# Binder substitutions against a Jiangella GntR family regulator

The target is a GntR family transcriptional regulator from Jiangella, or possibly one domain of it.

Target sequence: MEEEPPSPIEGPGYRWENLADLLAGQIEAGQIPPDAKLPSLRELSETYDVSLNTAKAAVKDLRERGLVVTWHGGGSYAIGPRTKERRDRRLQRPSEDPGDAAPGA

Starting binder sequence: SREELLRKVSELIEVYRRIADIINASEEVRKLVDELEEAARKRAPSKIIKKKVLKAYFALMDAAGKLQTPEYEELKGRSPSLIWEILQLIKAQ

Folding the sequences together gives this model.
Amino acid sequence: MEEEPPSPIEGPGYRWENLADLLAGQIEAGQIPPDAKLPSLRELSETYDVSLNTAKAAVKDLRERGLVVTWHGGGSYAIGPRTKERRDRRLQRPSEDPGDAAPGA
Amino acid sequence: SREELLRKVSELIEVYRRIADIINASEEVRKLVDELEEAARKRAPSKIIKKKVLKAYFALMDAAGKLQTPEYEELKGRSPSLIWEILQLIKAQ
């Protein structure tokens, strides 16, 4: 399967780009609410019938756009007040925020 | 409800057909929209409807490429929200 992100020969548009745009639209419309946890890469792959690499590339693109924040071991979340605060606190004082779960709970 | 799901799918099909017309989509791509409509009309299982919704979406986006006309951008922008609602209605089944 040619589902890796750096494959420029897969037709007029890349599947990961189209998936990223789809998810971005849902985040920007508030349907994936601020601070909400995104489905895992496996859940995205199953829901949207794409490879894991395609899902990974889509989420990476959403991070680069500033729409998603990813925590080590804790998953990816739509940008919102809680995820921005936790990201900022972790960058300054990571020992004060030892939890692995994003504030989406 | 099942009826709300099918109404939303019909709304999305209308968006898909307008996109297909704007981009002059191939008969192969248009057939995917036809198959989605047939599945909805026959009240196919929700898993089948989901697969056809997504297959048609990706085929249309691939065919549209980097088109940026105002009408296309408006229709493209409506699709994510409708797809989200359809996915939520399927989960509620």

The site is mostly helical. The target's Leu19, Leu22 and Tyr48 offer hydrophobic surface, alongside its charged Arg15 and Asp21 and its polar Asn18, Gln26 and Gln31. The binder, a 93-residue miniprotein, meets them with helices 3 and 4.

Each trial makes substitutions in the parent sequence, meaning the best binder up to that point. All structures and binding effects here come from computation, not measurement.

## K50Q, M61K and S81N

Do K50Q, M61K and S81N make this a better or a worse binder?

A worse binder, by prediction. Binder Gln50 gains a hydrogen bond to the backbone of target Thr47, and Lys61 gains a salt bridge to target Asp21. However, binder Asn81 loses serine's hydrogen bonds to target Gln31, and Phe58 leaves target Arg15. These losses may outweigh the gains.

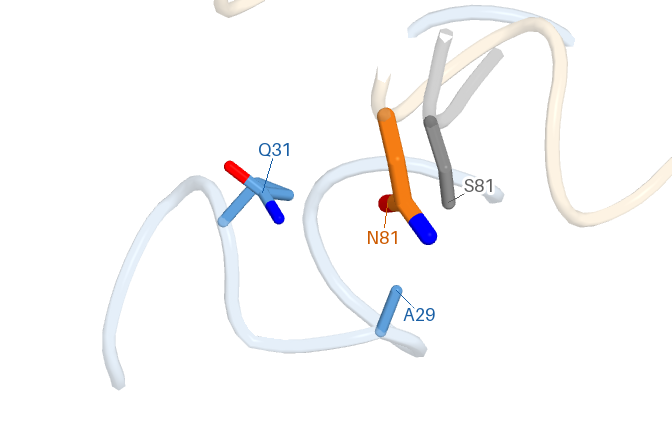
S81N beside target Ala29 and Gln31, with the old side chain gray, the new one orange and target residues blue. The close-ups each come from a single predicted structure, whose polar contacts are dashed; some don't hold up in repeat predictions, and the text doesn't count them.

## I83A

How does the I83A variant bind compared with the parent sequence?

It is predicted to bind far more weakly. The binder's Ile83, on helix 4, rests against target Leu22, whereas alanine makes no lasting contact. Binder Leu87 also loses target Thr47. Shortening the side chain probably leaves a gap in the hydrophobic interface.

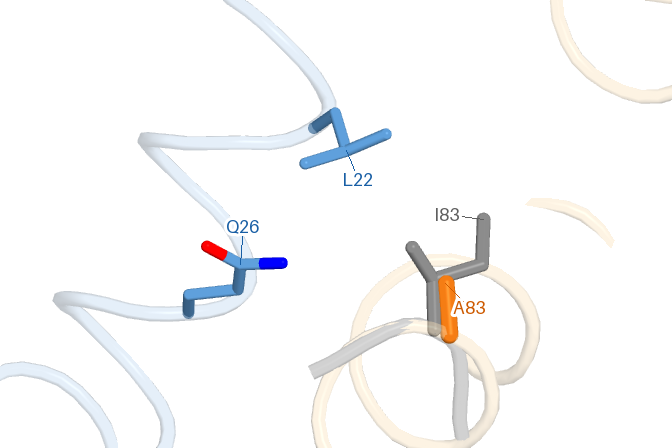
I83A with target Leu22 and Gln26.

## L54W, Y57M and K66Y

Would the variant with L54W, Y57M and K66Y outcompete the parent sequence?

No, it is expected to lose badly. The parent's Leu54 and Tyr57 cover target Tyr48 and Leu22, and its loop residue Lys66 pairs with target Glu17. The variant cannot be placed reliably, so crowding by tryptophan is only one possible cause.

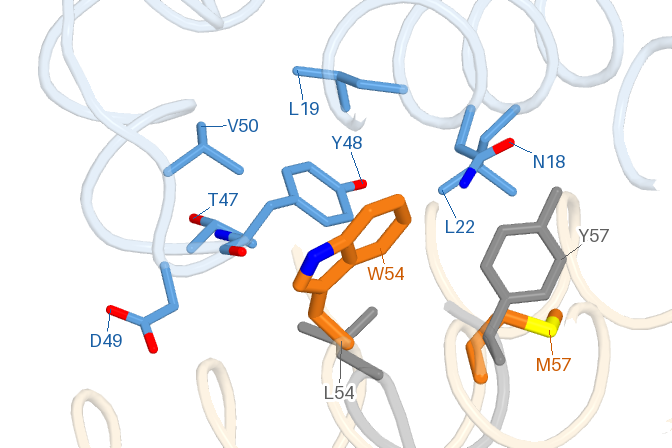
L54W and Y57M near target Leu22 and Tyr48.

## Y57A and S81D

Is combining Y57A with S81D harmful or helpful?

Very harmful, the model suggests, and no dependable bound arrangement emerges. Alanine removes the binder ring that lay on target Leu22, while aspartate puts a charge where serine bonded to target Gln31. Either could be responsible.

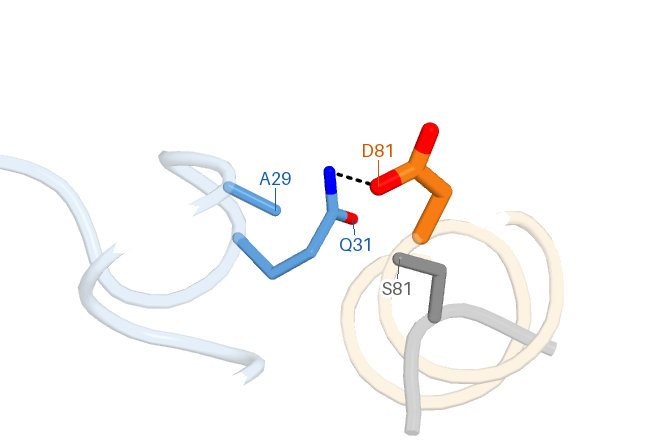
S81D with target Ala29 and Gln31.

## L54E, P80D and E85Q

Are L54E, P80D and E85Q an improvement over the parent sequence?

No, they are a large predicted step backward, and the complex is uncertain. Acids replace binder Leu54, which contacted target Tyr48, and binder Pro80, which contacted target Leu22 and Gly25. Burying charges there is probably costly. Binder Glu85 had only grazed target Gln31.

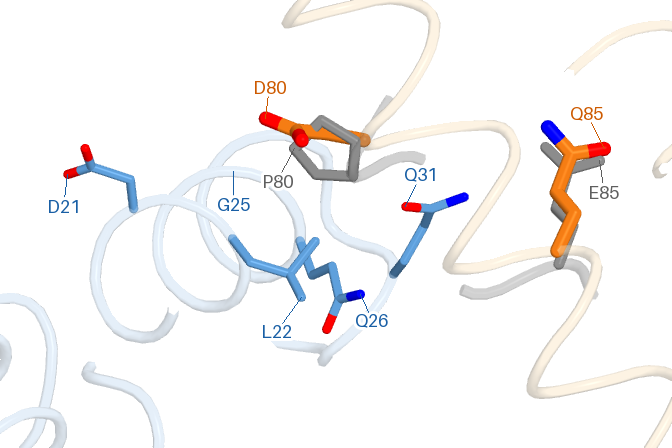
P80D and E85Q, overlaid on the parent's pose, near target Leu22, Gly25 and Gln31.

## D62E

Does D62E turn this into a better or a worse binder?

A better binder, as computed. On helix 3, binder Glu62 keeps the salt bridge to target Arg15 but gives up aspartate's hydrogen bond to target Asn18, whose backbone now bonds to binder Tyr57. The extra methylene may let the charges pair while the helix settles more comfortably. D62E is carried forward.

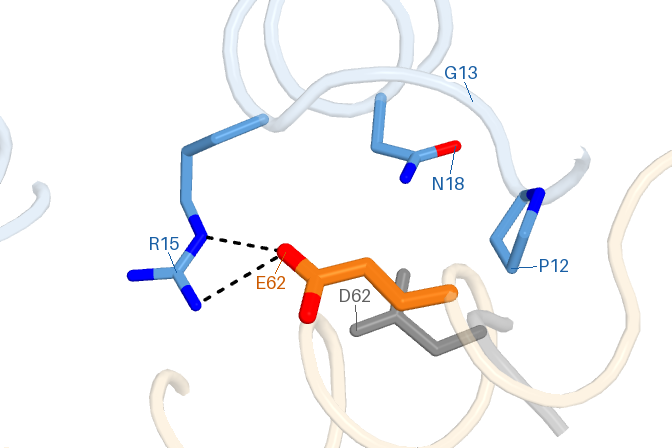
D62E with target Arg15 and Asn18.

## L5M, P80A and S81T

How does binding with L5M, P80A and S81T compare with that of the parent sequence?

It is modelled as tighter. Binder Ala80 preserves proline's contacts with target Leu22, Gly25 and Gln26. Binder Thr81 keeps its backbone hydrogen bond to target Gln31 and trades the side-chain bond for packing, plausibly through its added methyl group. Met5, on binder helix 1, stays outside the interface.

Elsewhere, binder Lys50 engages target Thr47, and binder Tyr57 settles against target Asn18. No single substitution can be credited, and all three join the parent sequence.

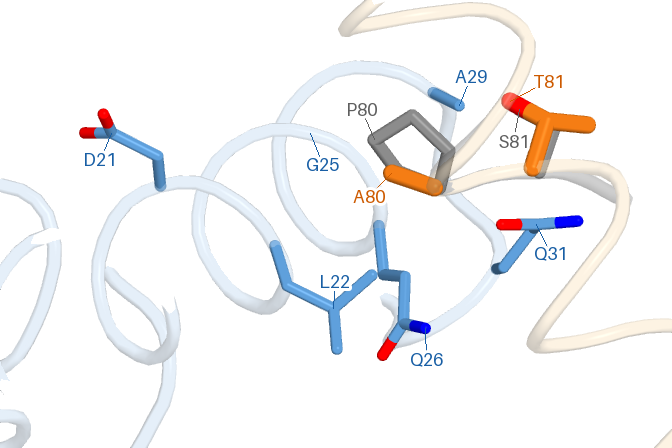
P80A and S81T with target Leu22, Gly25, Gln26 and Gln31.

## Y57V, A80Q and W84L

Would a variant carrying Y57V, A80Q and W84L outcompete the parent sequence?

No, it is predicted to lose by a wide margin. Binder Val57 loses tyrosine's hold on target Asn18 and Leu22, Gln80 drops the backbone bond to target Gln26, and Leu84 only brushes the surface tryptophan covered. The binder shifts and its salt bridge to target Arg15 breaks, perhaps because the two aromatic rings helped position it.

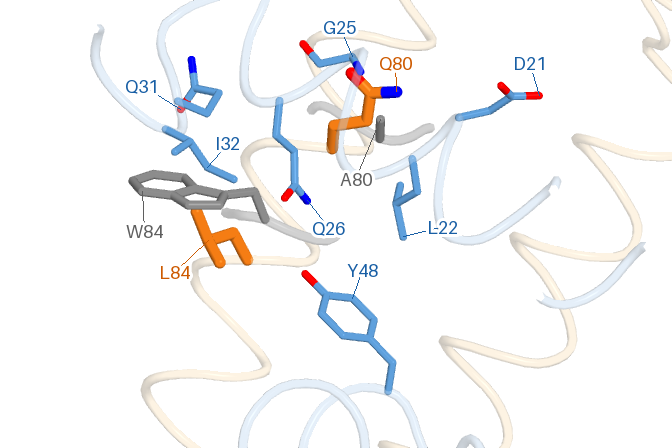
A80Q and W84L with target Leu22, Gln26 and Gln31.

## I13V, E62D and T81S

Are I13V, E62D and T81S together harmful or helpful?

Harmful, according to the prediction. Binder Asp62 bonds to target Asn18 instead of pairing with target Arg15, and Ser81 exchanges packing on target Gln31 for a hydrogen bond. Binder position 13 has no stable target contact either way, so the two reversions are the likelier cause.

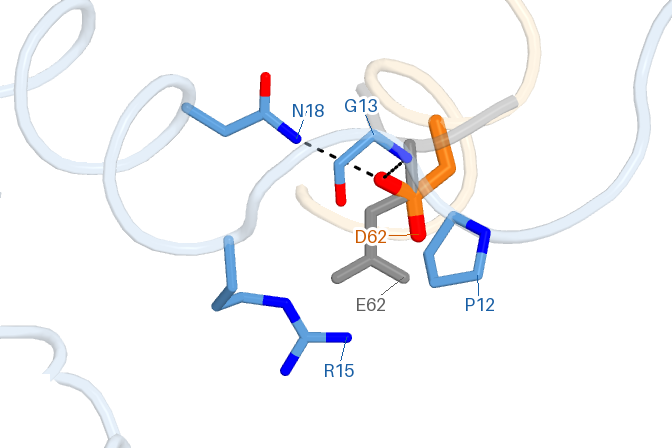
E62D with target Arg15 and Asn18.

## F58M and I83L

Is the variant with F58M and I83L an improvement?

No, it is computed to be a major step backward. Binder Phe58 spans target Arg15, Asn18, Leu19 and Val50, a patch that methionine hardly reaches. Binder Leu83 still meets target Leu22, but the binder moves and its Tyr57 loses hydrogen bonds. The missing ring is a plausible cause, though this trial does not isolate it.

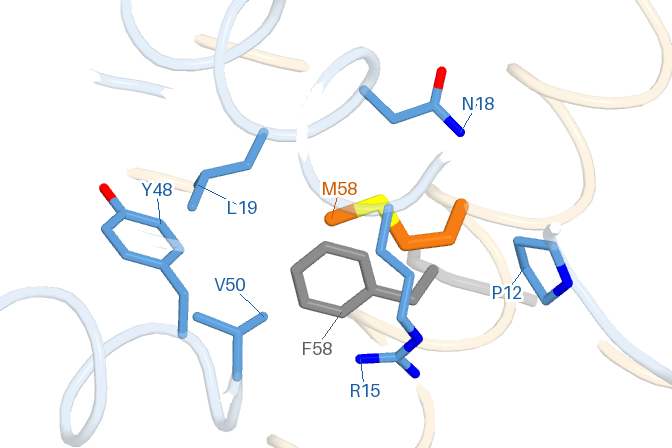
F58M with target Arg15, Asn18, Leu19 and Val50.

## E62V

Does E62V give a better or a worse binder?

A much worse binder, in the model. Valine touches target Pro8 but has no charge to pair with target Arg15. Binder Tyr57 also loses its bonds to the backbone of target Asn18 and Leu22, suggesting that the salt bridge helps seat helix 3.

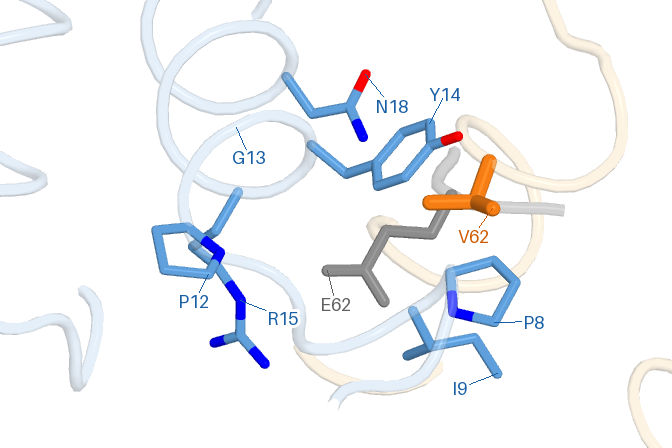
E62V with target Pro8, Arg15 and Asn18.

## F58Q and W84L

How does the variant with F58Q and W84L bind relative to the parent sequence?

Far more weakly, the prediction says, with no trustworthy placement. Polar glutamine replaces the binder ring lying on target Leu19 and Val50, and leucine replaces the one on target Gln26 and Gln31. Losing both broad surfaces probably removes too much packing.

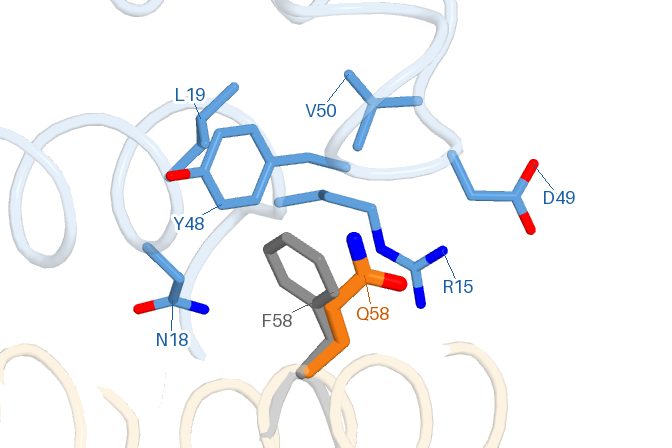
F58Q, overlaid on the parent's pose, near target Arg15, Leu19 and Val50.

## E62D, T81S and Q93E

Would E62D, T81S and Q93E let the binder outcompete the parent sequence?

No, it is expected to lose. Binder Asp62 contacts target Gly13 in place of Arg15, Ser81 gives up packing on target Gln31, and binder Tyr57 loses its hydrogen bonds. The binder's terminal residue 93 remains out of steady contact, which again points to the reversions.

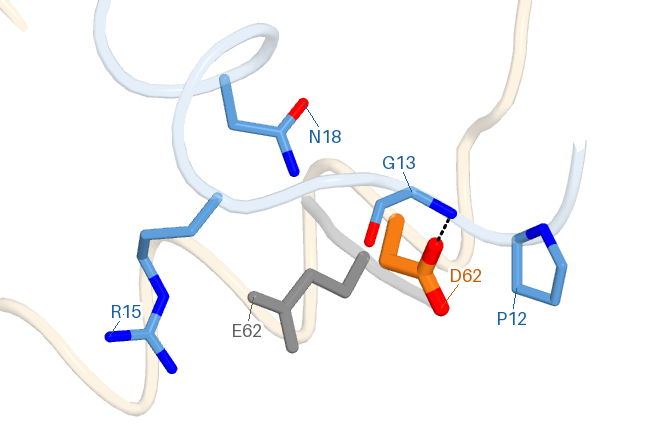
E62D with target Gly13 and Arg15.

## L54F, E85Y and L87H

Is the combination of L54F, E85Y and L87H harmful or helpful?

Strongly harmful, as modelled. Binder Phe54 reaches target Thr47 as well as Tyr48, but His87 leaves target Tyr48 for Thr47, and binder Tyr85 finds no stable partner. Binder Lys50 loses its grip on target Thr47. Extra bulk and polarity may disturb this end of the interface.

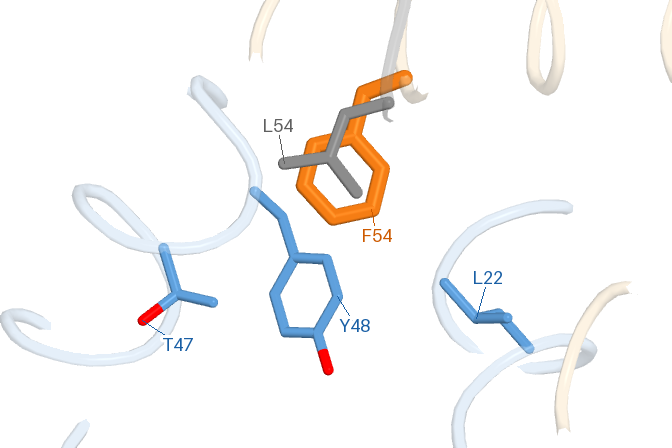
L54F with target Leu22, Thr47 and Tyr48.

## L54F, F58K and I83M

Do L54F, F58K and I83M improve on the parent sequence?

No, predicted binding falls sharply, and no reliable complex emerges. All three alter hydrophobic contacts, including those with target Tyr48 and Leu22. Binder Lys58 looks especially unsuitable, since it would put a positive charge near target Leu19 and Arg15, but its share is unknown.

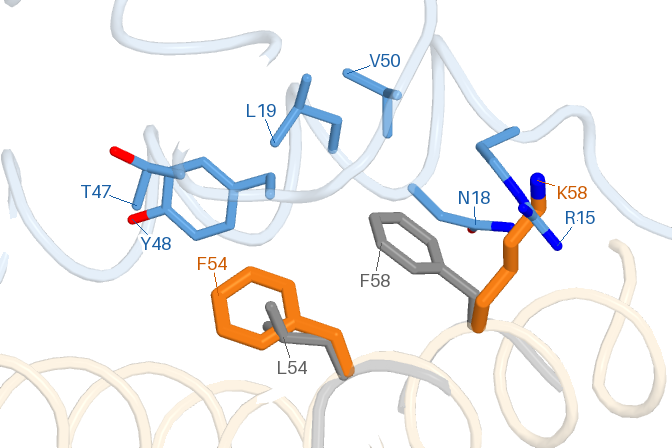
F58K and L54F, overlaid on the parent's pose, near target Arg15, Leu19 and Tyr48.

## L54I and W84Y

Do L54I and W84Y make a better or a worse binder?

A better binder, by computation. Binder Ile54 maintains contact with target Tyr48. Binder Tyr84 covers target Gln26 and Gln31 as tryptophan did and adds a hydrogen bond to the latter's backbone. Binder Leu87 regains target Thr47, although binder Lys50 and Tyr57 lose bonds to target Thr47 and Leu22, respectively.

A ring bearing a hydroxyl may suit this polar edge, but the substitutions are not tested separately. Both are carried forward.

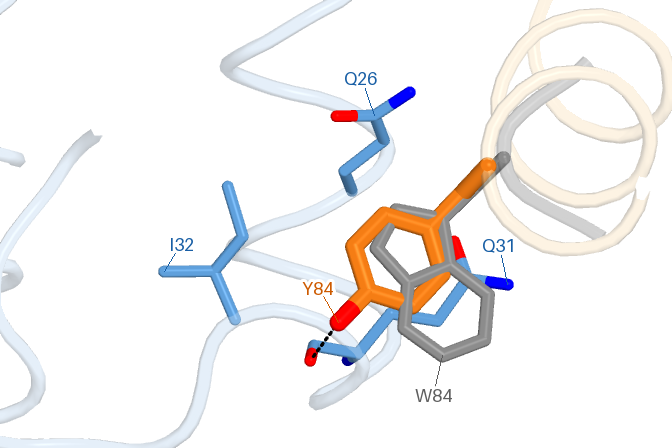
W84Y with target Gln26, Gln31 and Ile32.

## Y57H, F58H and K76R

How does the variant with Y57H, F58H and K76R bind compared with the parent sequence?

Its predicted binding is much weaker. Binder His57 keeps target Leu22 but loses Asn18, and binder His58 trades broad packing for a hydrogen bond to the backbone of target Tyr48. Binder Arg76 still pairs with target Asp21, while the salt bridge to target Arg15 disappears. Histidine may be too small and polar to replace these rings.

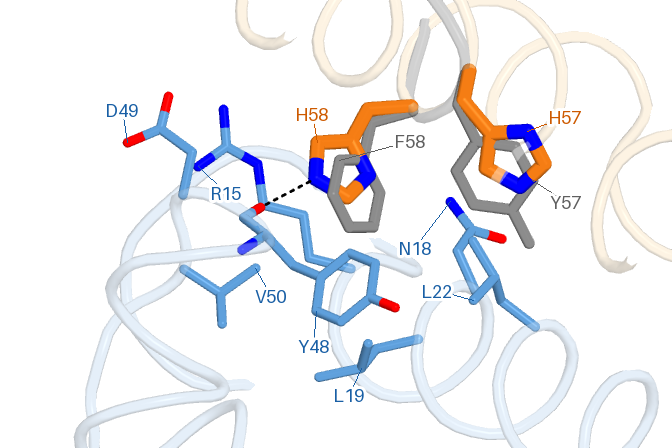
F58H and Y57H with target Asn18, Leu19, Leu22 and Tyr48.

## Y57K, F58H and E62D

Would a variant with Y57K, F58H and E62D outcompete the parent sequence?

No, it is expected to fall far behind. These substitutions replace two packing rings on binder helix 3 and shorten the acid that pairs with target Arg15. The bound arrangement is too uncertain to show which matters most.

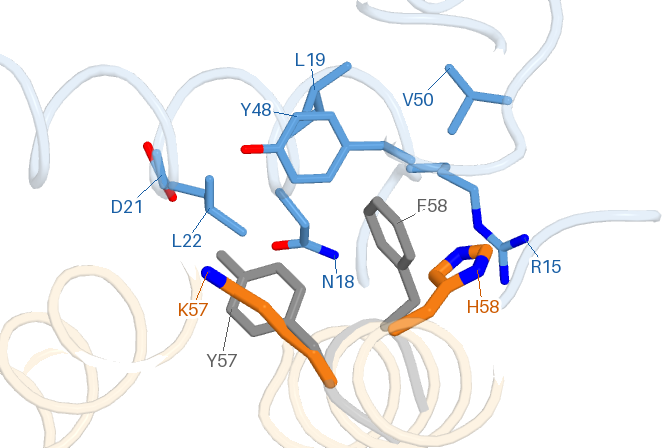
F58H and Y57K, overlaid on the parent's pose, near target Asn18, Leu19 and Leu22.

## I83F

Is I83F harmful or helpful?

Harmful, the model indicates. Binder Phe83 keeps contact with target Leu22 and adds Tyr48, but binder Ala80 loses target Gly25. The larger side chain may prop helix 4 away from the surface, so the parent sequence keeps isoleucine.

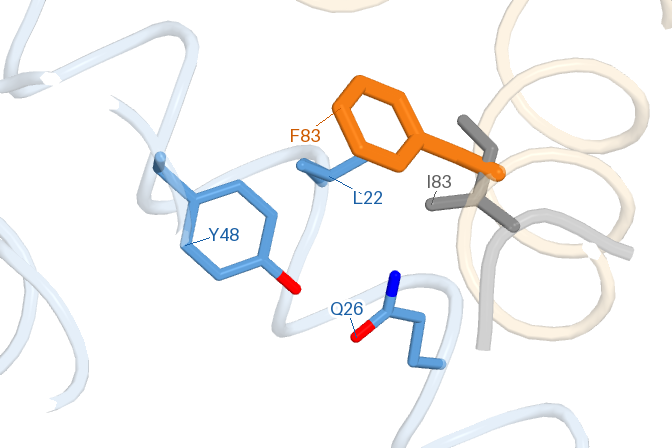
I83F with target Leu22, Gln26 and Tyr48.

## The resulting design

The best design carries L5M, L54I, D62E, P80A, S81T and W84Y. It is predicted to bind far better than the starting binder, and its interface is modelled with confidence.

Final binder sequence: SREEMLRKVSELIEVYRRIADIINASEEVRKLVDELEEAARKRAPSKIIKKKVIKAYFALMEAAGKLQTPEYEELKGRSATLIYEILQLIKAQ

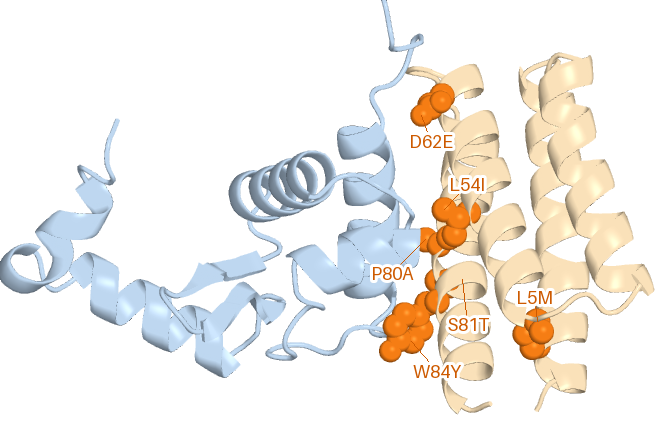
The whole final complex, with the target pale blue, the binder pale orange and side chains that differ from the start as orange spheres.

## What this target wants from a binder

On binder helix 3, the predictions favor Tyr57 against target Asn18 and Leu22, and Phe58 across the patch around target Leu19 and Val50. Every variant replacing either ring fares far worse, though always with other substitutions present. Binder position 62 favors glutamate, which pairs with target Arg15 more consistently than aspartate does.

The predictions also favor medium-sized aliphatic side chains: binder Ile54 and Leu87 against target Tyr48, and binder Ile83 against target Leu22, where alanine seems too small and phenylalanine too large. Elsewhere on helix 4, the favored binder has Lys76 paired with target Asp21, a compact Ala80 over target Gly25, and Thr81 and Tyr84 combining packing with hydrogen bonds at target Gln31.

The predictions argue against placing charges at binder positions 54, 57, 58 or 80, removing the ring at 84, or losing the acid at 62, although only the last is tested alone. They favor preserving the existing fit over gaining a new contact at its expense.